The target was a STAS/SEC14 domain-containing protein from Hymenobacter. Its binding site ran across a stretch of β-strand and the helices and loops on either side, mixing hydrophobic patches with charged side chains.

The target sequence was: MLTYSFTHPDGREYCRAEYNETDHWLQATWKGVVTTPDGQHGAAAMVQQLHLSQVPYLLNDNSQVLGPWFDSVDWLQRIWAPQTERLGLRYVAHVLQPHTEDDLGLLLQHNPFAGKFELQFFSTLADAAMWLRDCQRLDAQRGLQAPPPRATTA

The starting design, an 84-residue minibinder, was: MKLTKEERERLEETISLAEDKLNRQKKRREKHKRKVEEAYEKLLKSSDPKEAGRKYKEAYLVLAISEQQVKEYKKELKELLKLR

The two are predicted to dock like this:
């Protein structure tokens, strides 16, 4: 399973996109100032991880991000959200960055993810992880409790 | 347009998933309402009103987004029910 790591020329990692082998979800971790091109590079790596893993769960961790995050709203709405939905993404847990009120205000005005997948916000990584585990539990119950796909009517 | 039996079964499962999604979001909205109330009470008692005010604003915006998500999920369910 590939891990995508993106660094600035000075060697500082700004994005890591990986499959979490312990909890079985995709995890993206962002650090520092993330410019528009940086964000698009990391977001594209998440698309690749969705394609490879086939899991519908993403933990997006912005807790170490500095500055604005959602300056690519149009690109996310037109390109990333439809791609990830088509690849089966259904749950996104977003861990909030410090000083996030401006980004939340932008999201409230222009939510690029509306109608695509279930998006939830958390102040801590632990709460985000707990919610994703609940989603996994719900999916498992759904599959176990769903009626058989067909009655035998041949 | 009339639905086949298989299309009808698929529609009912989609409606069930949409209902579950809406109900889960309503529960999350109630959690966010409580977090706003807690943040407000901490603001009133705080010796650092700048930081407590920032946390209150964050909680308020998260609640506002959650309210919008409830409205979106209600609309999605309503459109599916029209196909019944």
């Amino acid at each position: 399973m590939l891990t995508y790591s993106f660094t600035h020329p000075d060697g500082r990692e700004y994005c890591r996109a990986e499959y979490n082998e312990t909890d079985h979800w995709l995890q993206a971790t962002w650090k520092g100032v993330v410019t528009t091109p940086d964000g698009q590079h990391g977001a594209a790596a998440m698309v690749q991880q969705l394609h490879l893993s086939q899991v519908p769960y993403l933990l997006n961790d912005n807790s170490q991000v500095l500055g604005p995050w959602f300056d690519s709203v149009d690109w996310l709405q037109r390109i990333w959200a439809p791609q990830t939905e088509r690849l089966g993404l259904r749950y996104v847990a977003h861990v909030l960055q410090p000083h996030t009120e401006d980004d939340l205000g932008l999201l409230l005005q222009h939510n690029p993810f509306a109608g695509k997948f279930e998006l939830q916000f958390f102040s801590t990584l632990a709460d985000a992880a707990m919610w994703l585990r609940d989603c996994q539990r719900l999916d498992a119950q759904r599959g176990l409790q769903a009626p058989p796909p067909r009655a035998t009517t041949a | 347009m009339k639905l086949t039996k298989e299309e009808r079964e698929r529609l009912e499962e989609t409606i069930s998933l949409a209902e579950d999604k809406l109900n889960r979001q309503k529960k999350r909205r109630e959690k966010h309402k409580r977090k706003v109330e807690e943040a407000y009470e901490k603001l009133l008692k705080s010796s650092d009103p700048k930081e407590a005010g920032r946390k209150y604003k964050e909680a308020y915006l998260v609640l506002a987004i959650s309210e919008q998500q409830v409205k979106e999920y209600k609309k999605e369910l309503k459109e599916l029910l029209k196909l019944r």

The binder met the site with two helices. Helix 1 made mostly polar contacts with the target's E118, Q120 and R142, while helix 2 laid L61, V62, A64 and I65 against a patch formed by the target's L104, L107, L108 and F121. All structures and outcomes here were computed, not measured in an assay. Each candidate was made from the current lead and compared with it, beginning with the starting design.

The first candidate carried L17D, on helix 1, and the starting design was predicted to be the better binder of the two. L17 had rested against the target's R142. An aspartate might seem a natural partner for arginine, but this variant could not be placed on the target with confidence. Possibly the position needed a nonpolar surface against the arginine's long side chain more than it needed an opposite charge.

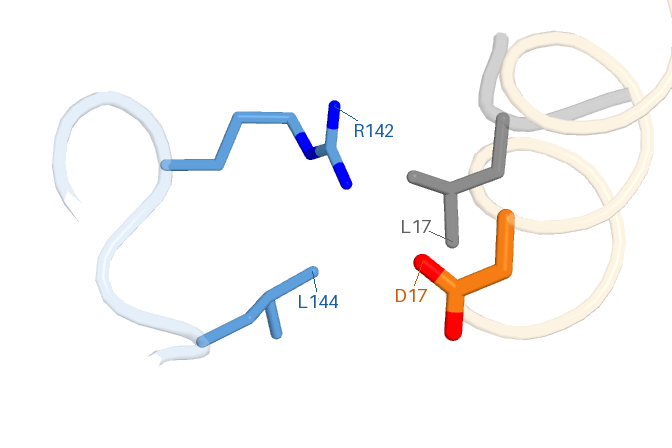
The L17D mutation, with the old side chain in gray, the new one in orange, and the target's R142 and L144 in blue. These views use one predicted model apiece and draw its polar contacts as dashes; the text counts only contacts that most of the models share.

With R54E, on helix 2, predicted affinity was maintained, and the lead did not change. R54 had hydrogen-bonded to the target's H99 and lain against both H99 and E101, whereas the glutamate only grazed them. An unfavorable approach between the binder's E58 and the target's E101 also disappeared, which may have offset the loss.

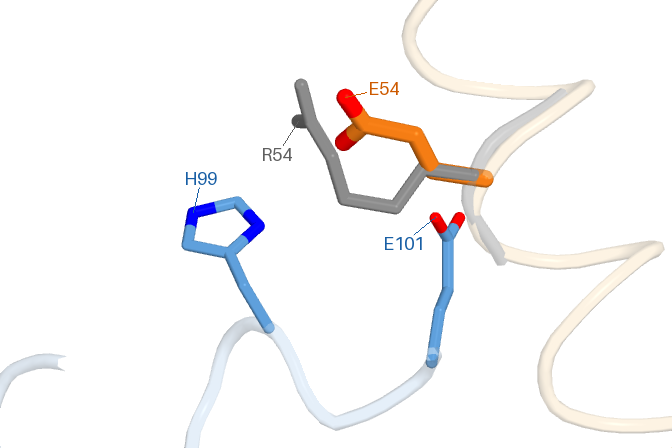
R54E beside the target's H99 and E101.

The next candidate combined L17K with Y73W, and together they weakened modelled binding. In the lead, L17 had leaned on the target's R142, and Y73, on helix 2, had only brushed the target's F117, E118 and L119. The variant had no reliable bound arrangement and was dropped. A second charged replacement for L17 faring poorly fitted the earlier result, but the bulky tryptophan could equally have been responsible.

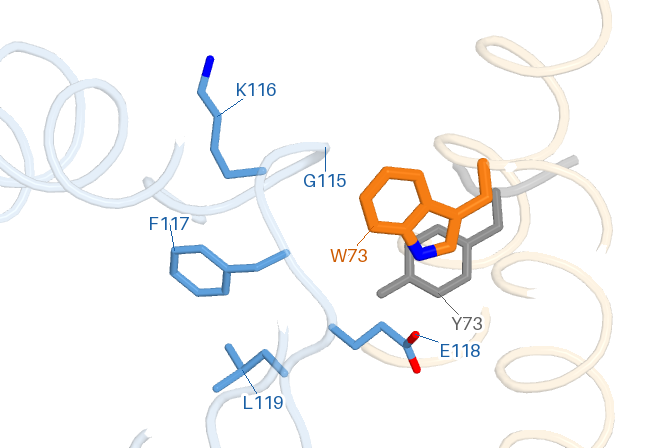
Y73W with the target's residues G115 to L119.

Between the current lead and the R28T variant, the better predicted binder was the variant, which became the new lead. On helix 1, R28 had hydrogen-bonded to the target's Q120 and stretched across Q120 and F122. Threonine stayed against Q120 and formed a hydrogen bond to the target's W131. Elsewhere, the binder's K35 gained a salt bridge to the target's D127, and its R24 and E58 reached the target's Y91 and L96, respectively. Removing a long, charged side chain from this partly aromatic surface may have let both helices settle better.

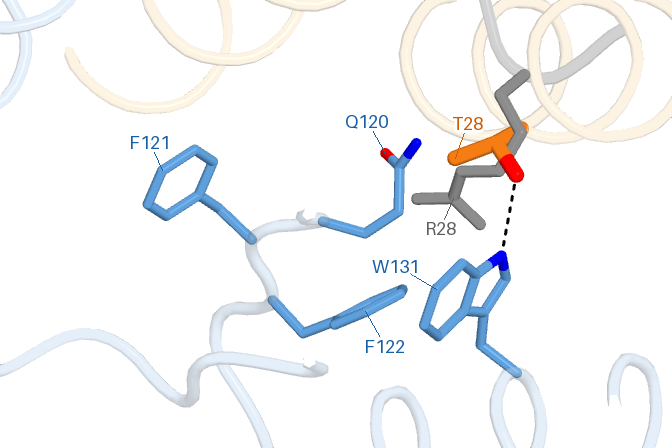
R28T among the target's Q120, F121, F122 and W131.

The R24A variant's predicted affinity fell sharply, so the arginine stayed. From helix 1, R24 had formed a salt bridge with the target's E118 and touched its Y91. Alanine offered neither the charge nor the reach, and the binder's position on the target became uncertain. That suggested R24 was an anchor for the interface.

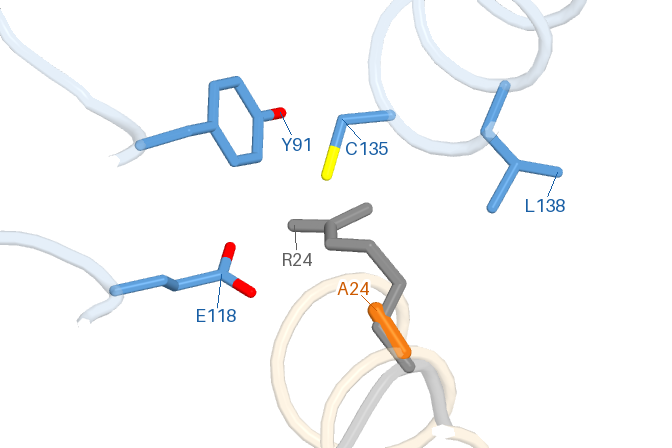
The R24A variant laid onto the earlier design's pose, with the target's Y91, E118, C135 and L138.

D20G, one turn back along the same helix, was predicted to weaken binding and was not kept. The aspartate's salt bridge to the target's R142 was lost, and glycine made only glancing contact with the target's L138. The binder's R24 gained a contact with the target's C135, apparently too little to compensate. Losing the partner for R142 was a likely cause, although glycine also tends to destabilize helices.

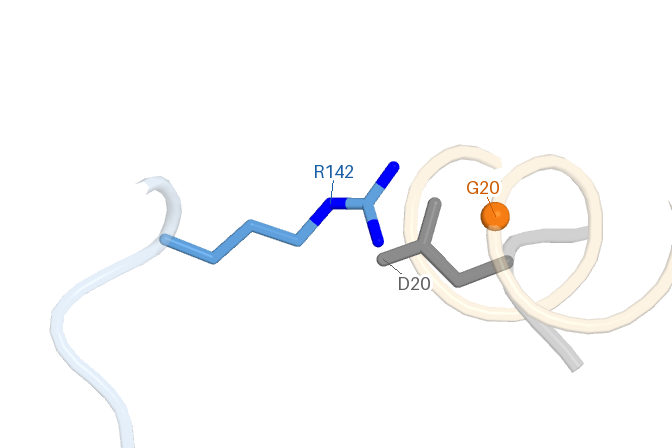
D20G next to the target's R142.

Set against the current lead, the Q25E variant came out as the better binder in the prediction, and the mutation was carried forward with R28T. Both glutamine and glutamate hydrogen-bonded to the target's Q120 from this helix 1 position. In the variant, the binder's H32 also bonded to Q120, while R24 lost touch with the target's Y91. A carboxylate is a stronger hydrogen-bond acceptor than an amide, so the gain may have come from a firmer hold on Q120.

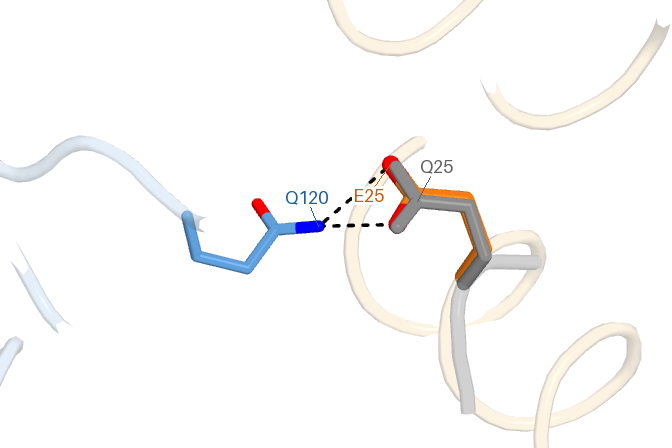
Q25E and the target's Q120.

With S16W, computed affinity decreased greatly, and the lead kept its serine. That small helix 1 side chain had hydrogen-bonded to the target's R142, whereas tryptophan simply lay against the arginine. Aromatic rings often pair well with arginine, but here the lost hydrogen bond, the added bulk or both seem to have outweighed any such benefit.

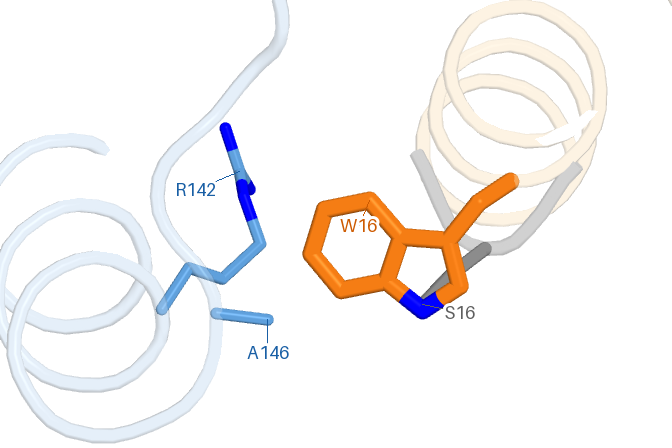
S16W near the target's R142 and A146.

E13Q left predicted binding about as it was, and the lead stood. In the starting design E13, on helix 1, had formed a salt bridge with the target's R142, but in the current lead it scarcely reached that residue. Glutamine made no consistent contact with the target. The charge had presumably been contributing little by this stage.

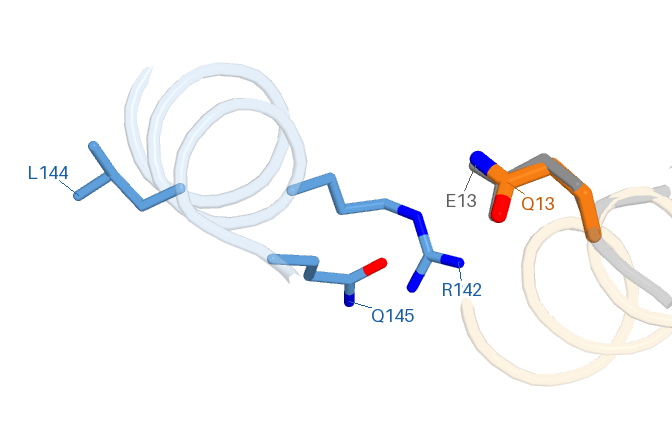
E13Q with the target's R142, L144 and Q145.

Of the current lead and the T28Y variant, the variant was expected to bind better, and it took over as lead. Threonine had touched the target's Q120 and hydrogen-bonded to its W131. Tyrosine instead set its ring against the target's F122 and W131 and made a hydrogen bond to D134. The binder's R24 also gained contact with the target's C135, and its H32 with F122. Tyrosine appeared to suit both sides of this patch's chemistry, offering a ring to the aromatic residues and a hydroxyl to the neighboring acid.

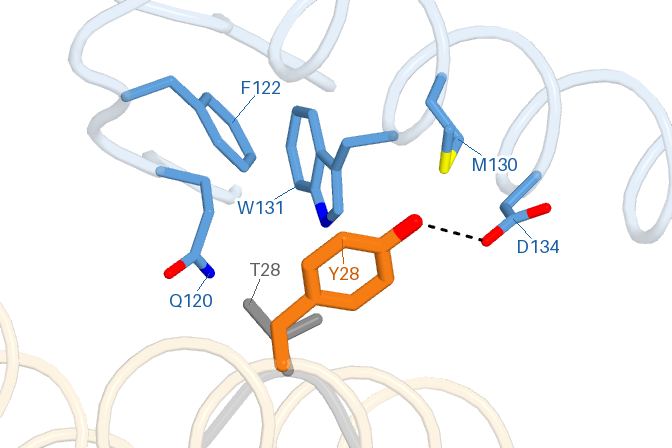
T28Y among the target's Q120, F122, M130, W131 and D134.

The E58I variant's modelled affinity was essentially unchanged, so glutamate remained. On helix 2, E58 had lain against the target's L96 and T100, while isoleucine contacted T100 and E101. The binder's H32 lost its contact with the target's F122, and its R54 no longer rested on H99. E58 had no salt bridge to lose, which may explain why a moderately sized nonpolar residue could stand in for it.

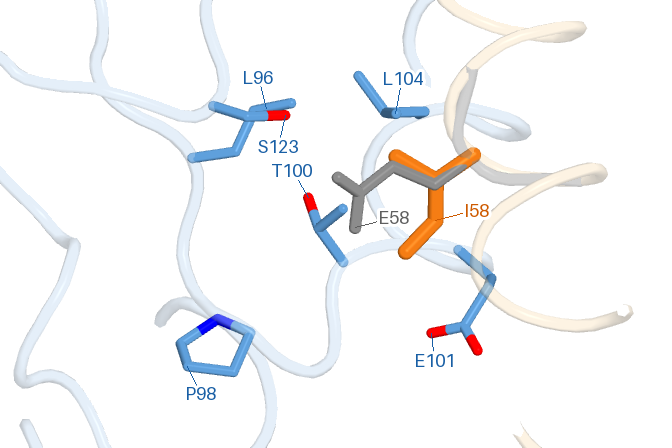
E58I with the target's L96, P98, T100, E101, L104 and S123.

K50E made no appreciable difference to predicted binding and was not adopted. Neither lysine nor glutamate at this helix 2 position engaged the target in any sustained way, so the charge reversal probably lay too far from the interface to matter.

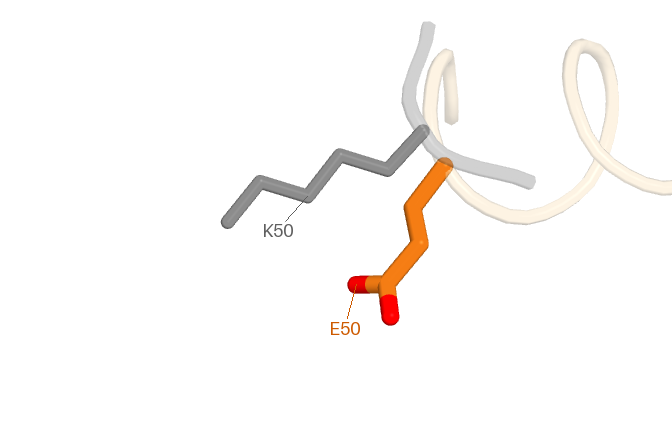
K50E, with no target residue close enough to be drawn.

When Y28R was compared with the current lead, the lead was by far the better predicted binder and was retained. The mutation removed the ring that had met the target's F122 and W131, along with the hydrogen bond to D134, and no dependable bound structure emerged. Arginine had been accommodated here in the starting design, but threonine had outranked it and tyrosine had outranked threonine. This result agreed with that order and suggested that a flexible cation was a poor match for the patch.

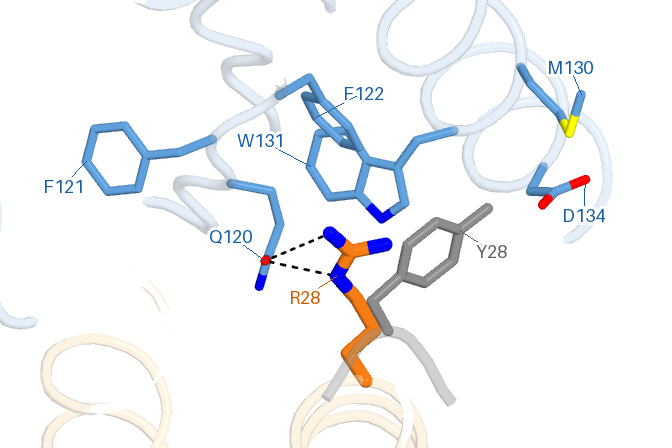
Y28R with the target's Q120, F121, F122, M130, W131 and D134.

For E58Y, predicted affinity dropped steeply, and the lead was unchanged. Tyrosine touched the same target residues as glutamate, L96 and T100. The binder's H32 lost its contact with the target's F122, but that had also happened with E58I at no evident cost. The contacts therefore did not explain the drop, though the ring may have been too large for a space that accepted glutamate and isoleucine.

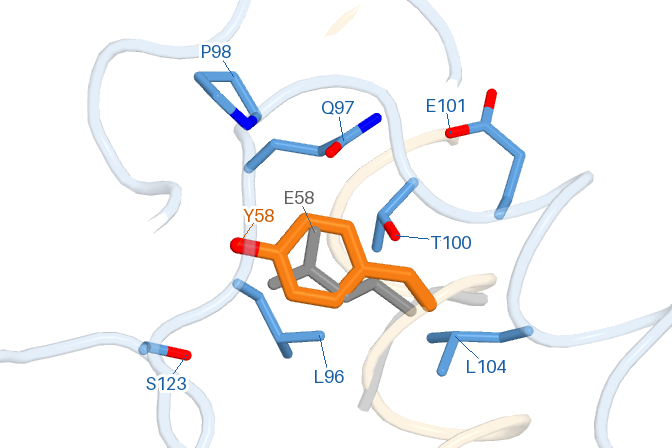
E58Y beside the target's L96, Q97, P98, T100, E101, L104 and S123.

D20S left computed binding roughly where it was, and the lead kept its aspartate. Serine preserved the contact with the target's L138 and replaced the salt bridge to R142 with a hydrogen bond. Nearby, the binder's E25 switched its hydrogen bond from the target's Q120 to W131 and came close to the like-charged E118. The binder's R24 traded contact with W131 for D134, and its K21 lost contact with E118. Taken with the glycine result, obtained in an earlier lead, this suggested that position 20 needed a polar partner for R142 but not necessarily a charged one.

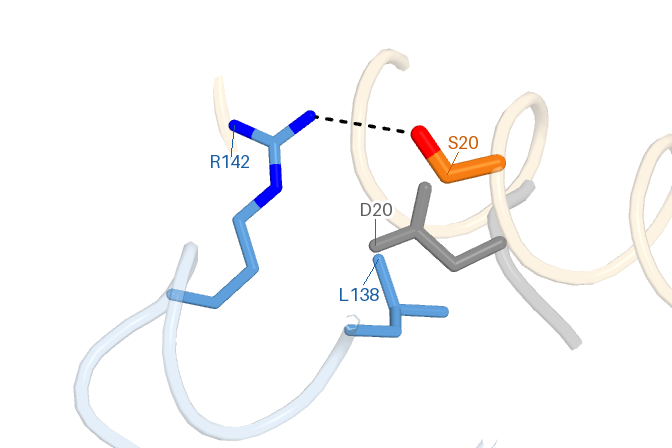
D20S with the target's L138 and R142.

Another candidate paired E13F with K31F, both on helix 1, and it was predicted to bind better than the current lead, which it replaced. E13 had only skimmed the target's L144, whereas F13 sat against it. K31 had hardly reached the target's M130, whereas F31 nestled against F122, D127 and M130, and the binder's Y28 gained contact with M130 too. Both mutations put a hydrophobic ring where a charged side chain had faced nonpolar surface, a plausible source of the gain. Neither was tried alone, so the credit could not be divided.

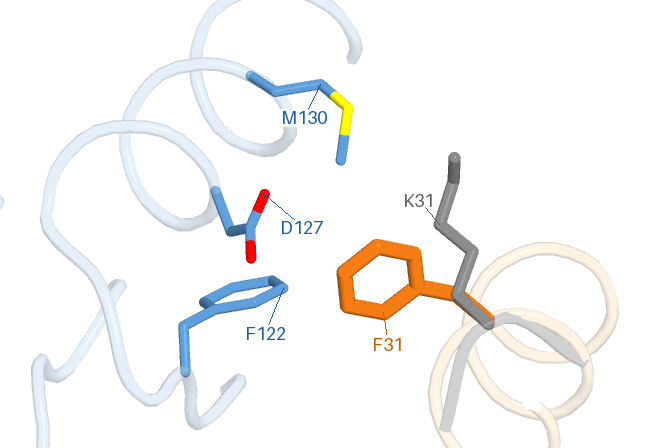
K31F with the target's F122, D127 and M130.

That candidate was the best overall. It differed from the start by E13F, Q25E, R28Y and K31F, its modelled interface was confident, and it was predicted to bind far better than the starting design.

Its sequence was: MKLTKEERERLEFTISLAEDKLNREKKYREFHKRKVEEAYEKLLKSSDPKEAGRKYKEAYLVLAISEQQVKEYKKELKELLKLR

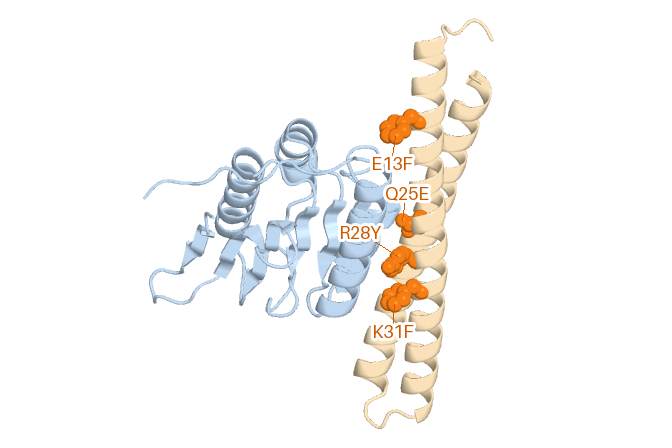
The whole final complex, with the target in pale blue, the binder in pale orange, and the side chains that differ from the start as orange spheres.

For this target, the predictions favored a binder whose first helix combined polar anchors with aromatic packing. The anchors were an arginine at 24 for the target's E118, a glutamate at 25 for Q120, and aspartate or serine at 20 for R142, with a small serine at 16 and a leucine at 17 close by. At 28 they preferred tyrosine, which met the target's F122, M130 and W131 while bonding to D134. Phenylalanines at 13 and 31 were favored as a pair, facing the target's L144 and the surface around F122 and M130. In the final model, the binder's K27 and K35 added salt bridges to the target's D134 and D127. On helix 2, L61, V62, A64 and I65 covered the target's L104, L108 and F121, and Q68 and Q69 bonded to its backbone, though none of these supporting positions was varied.

The predictions were indifferent to charge reversal at binder positions 50 and 54 and to isoleucine at 58. They disfavored glycine at 20 and aspartate, perhaps any charge, at 17. They weighed most heavily against trimming R24 to alanine, returning Y28 to arginine, and placing a large aromatic side chain at 16 or 58.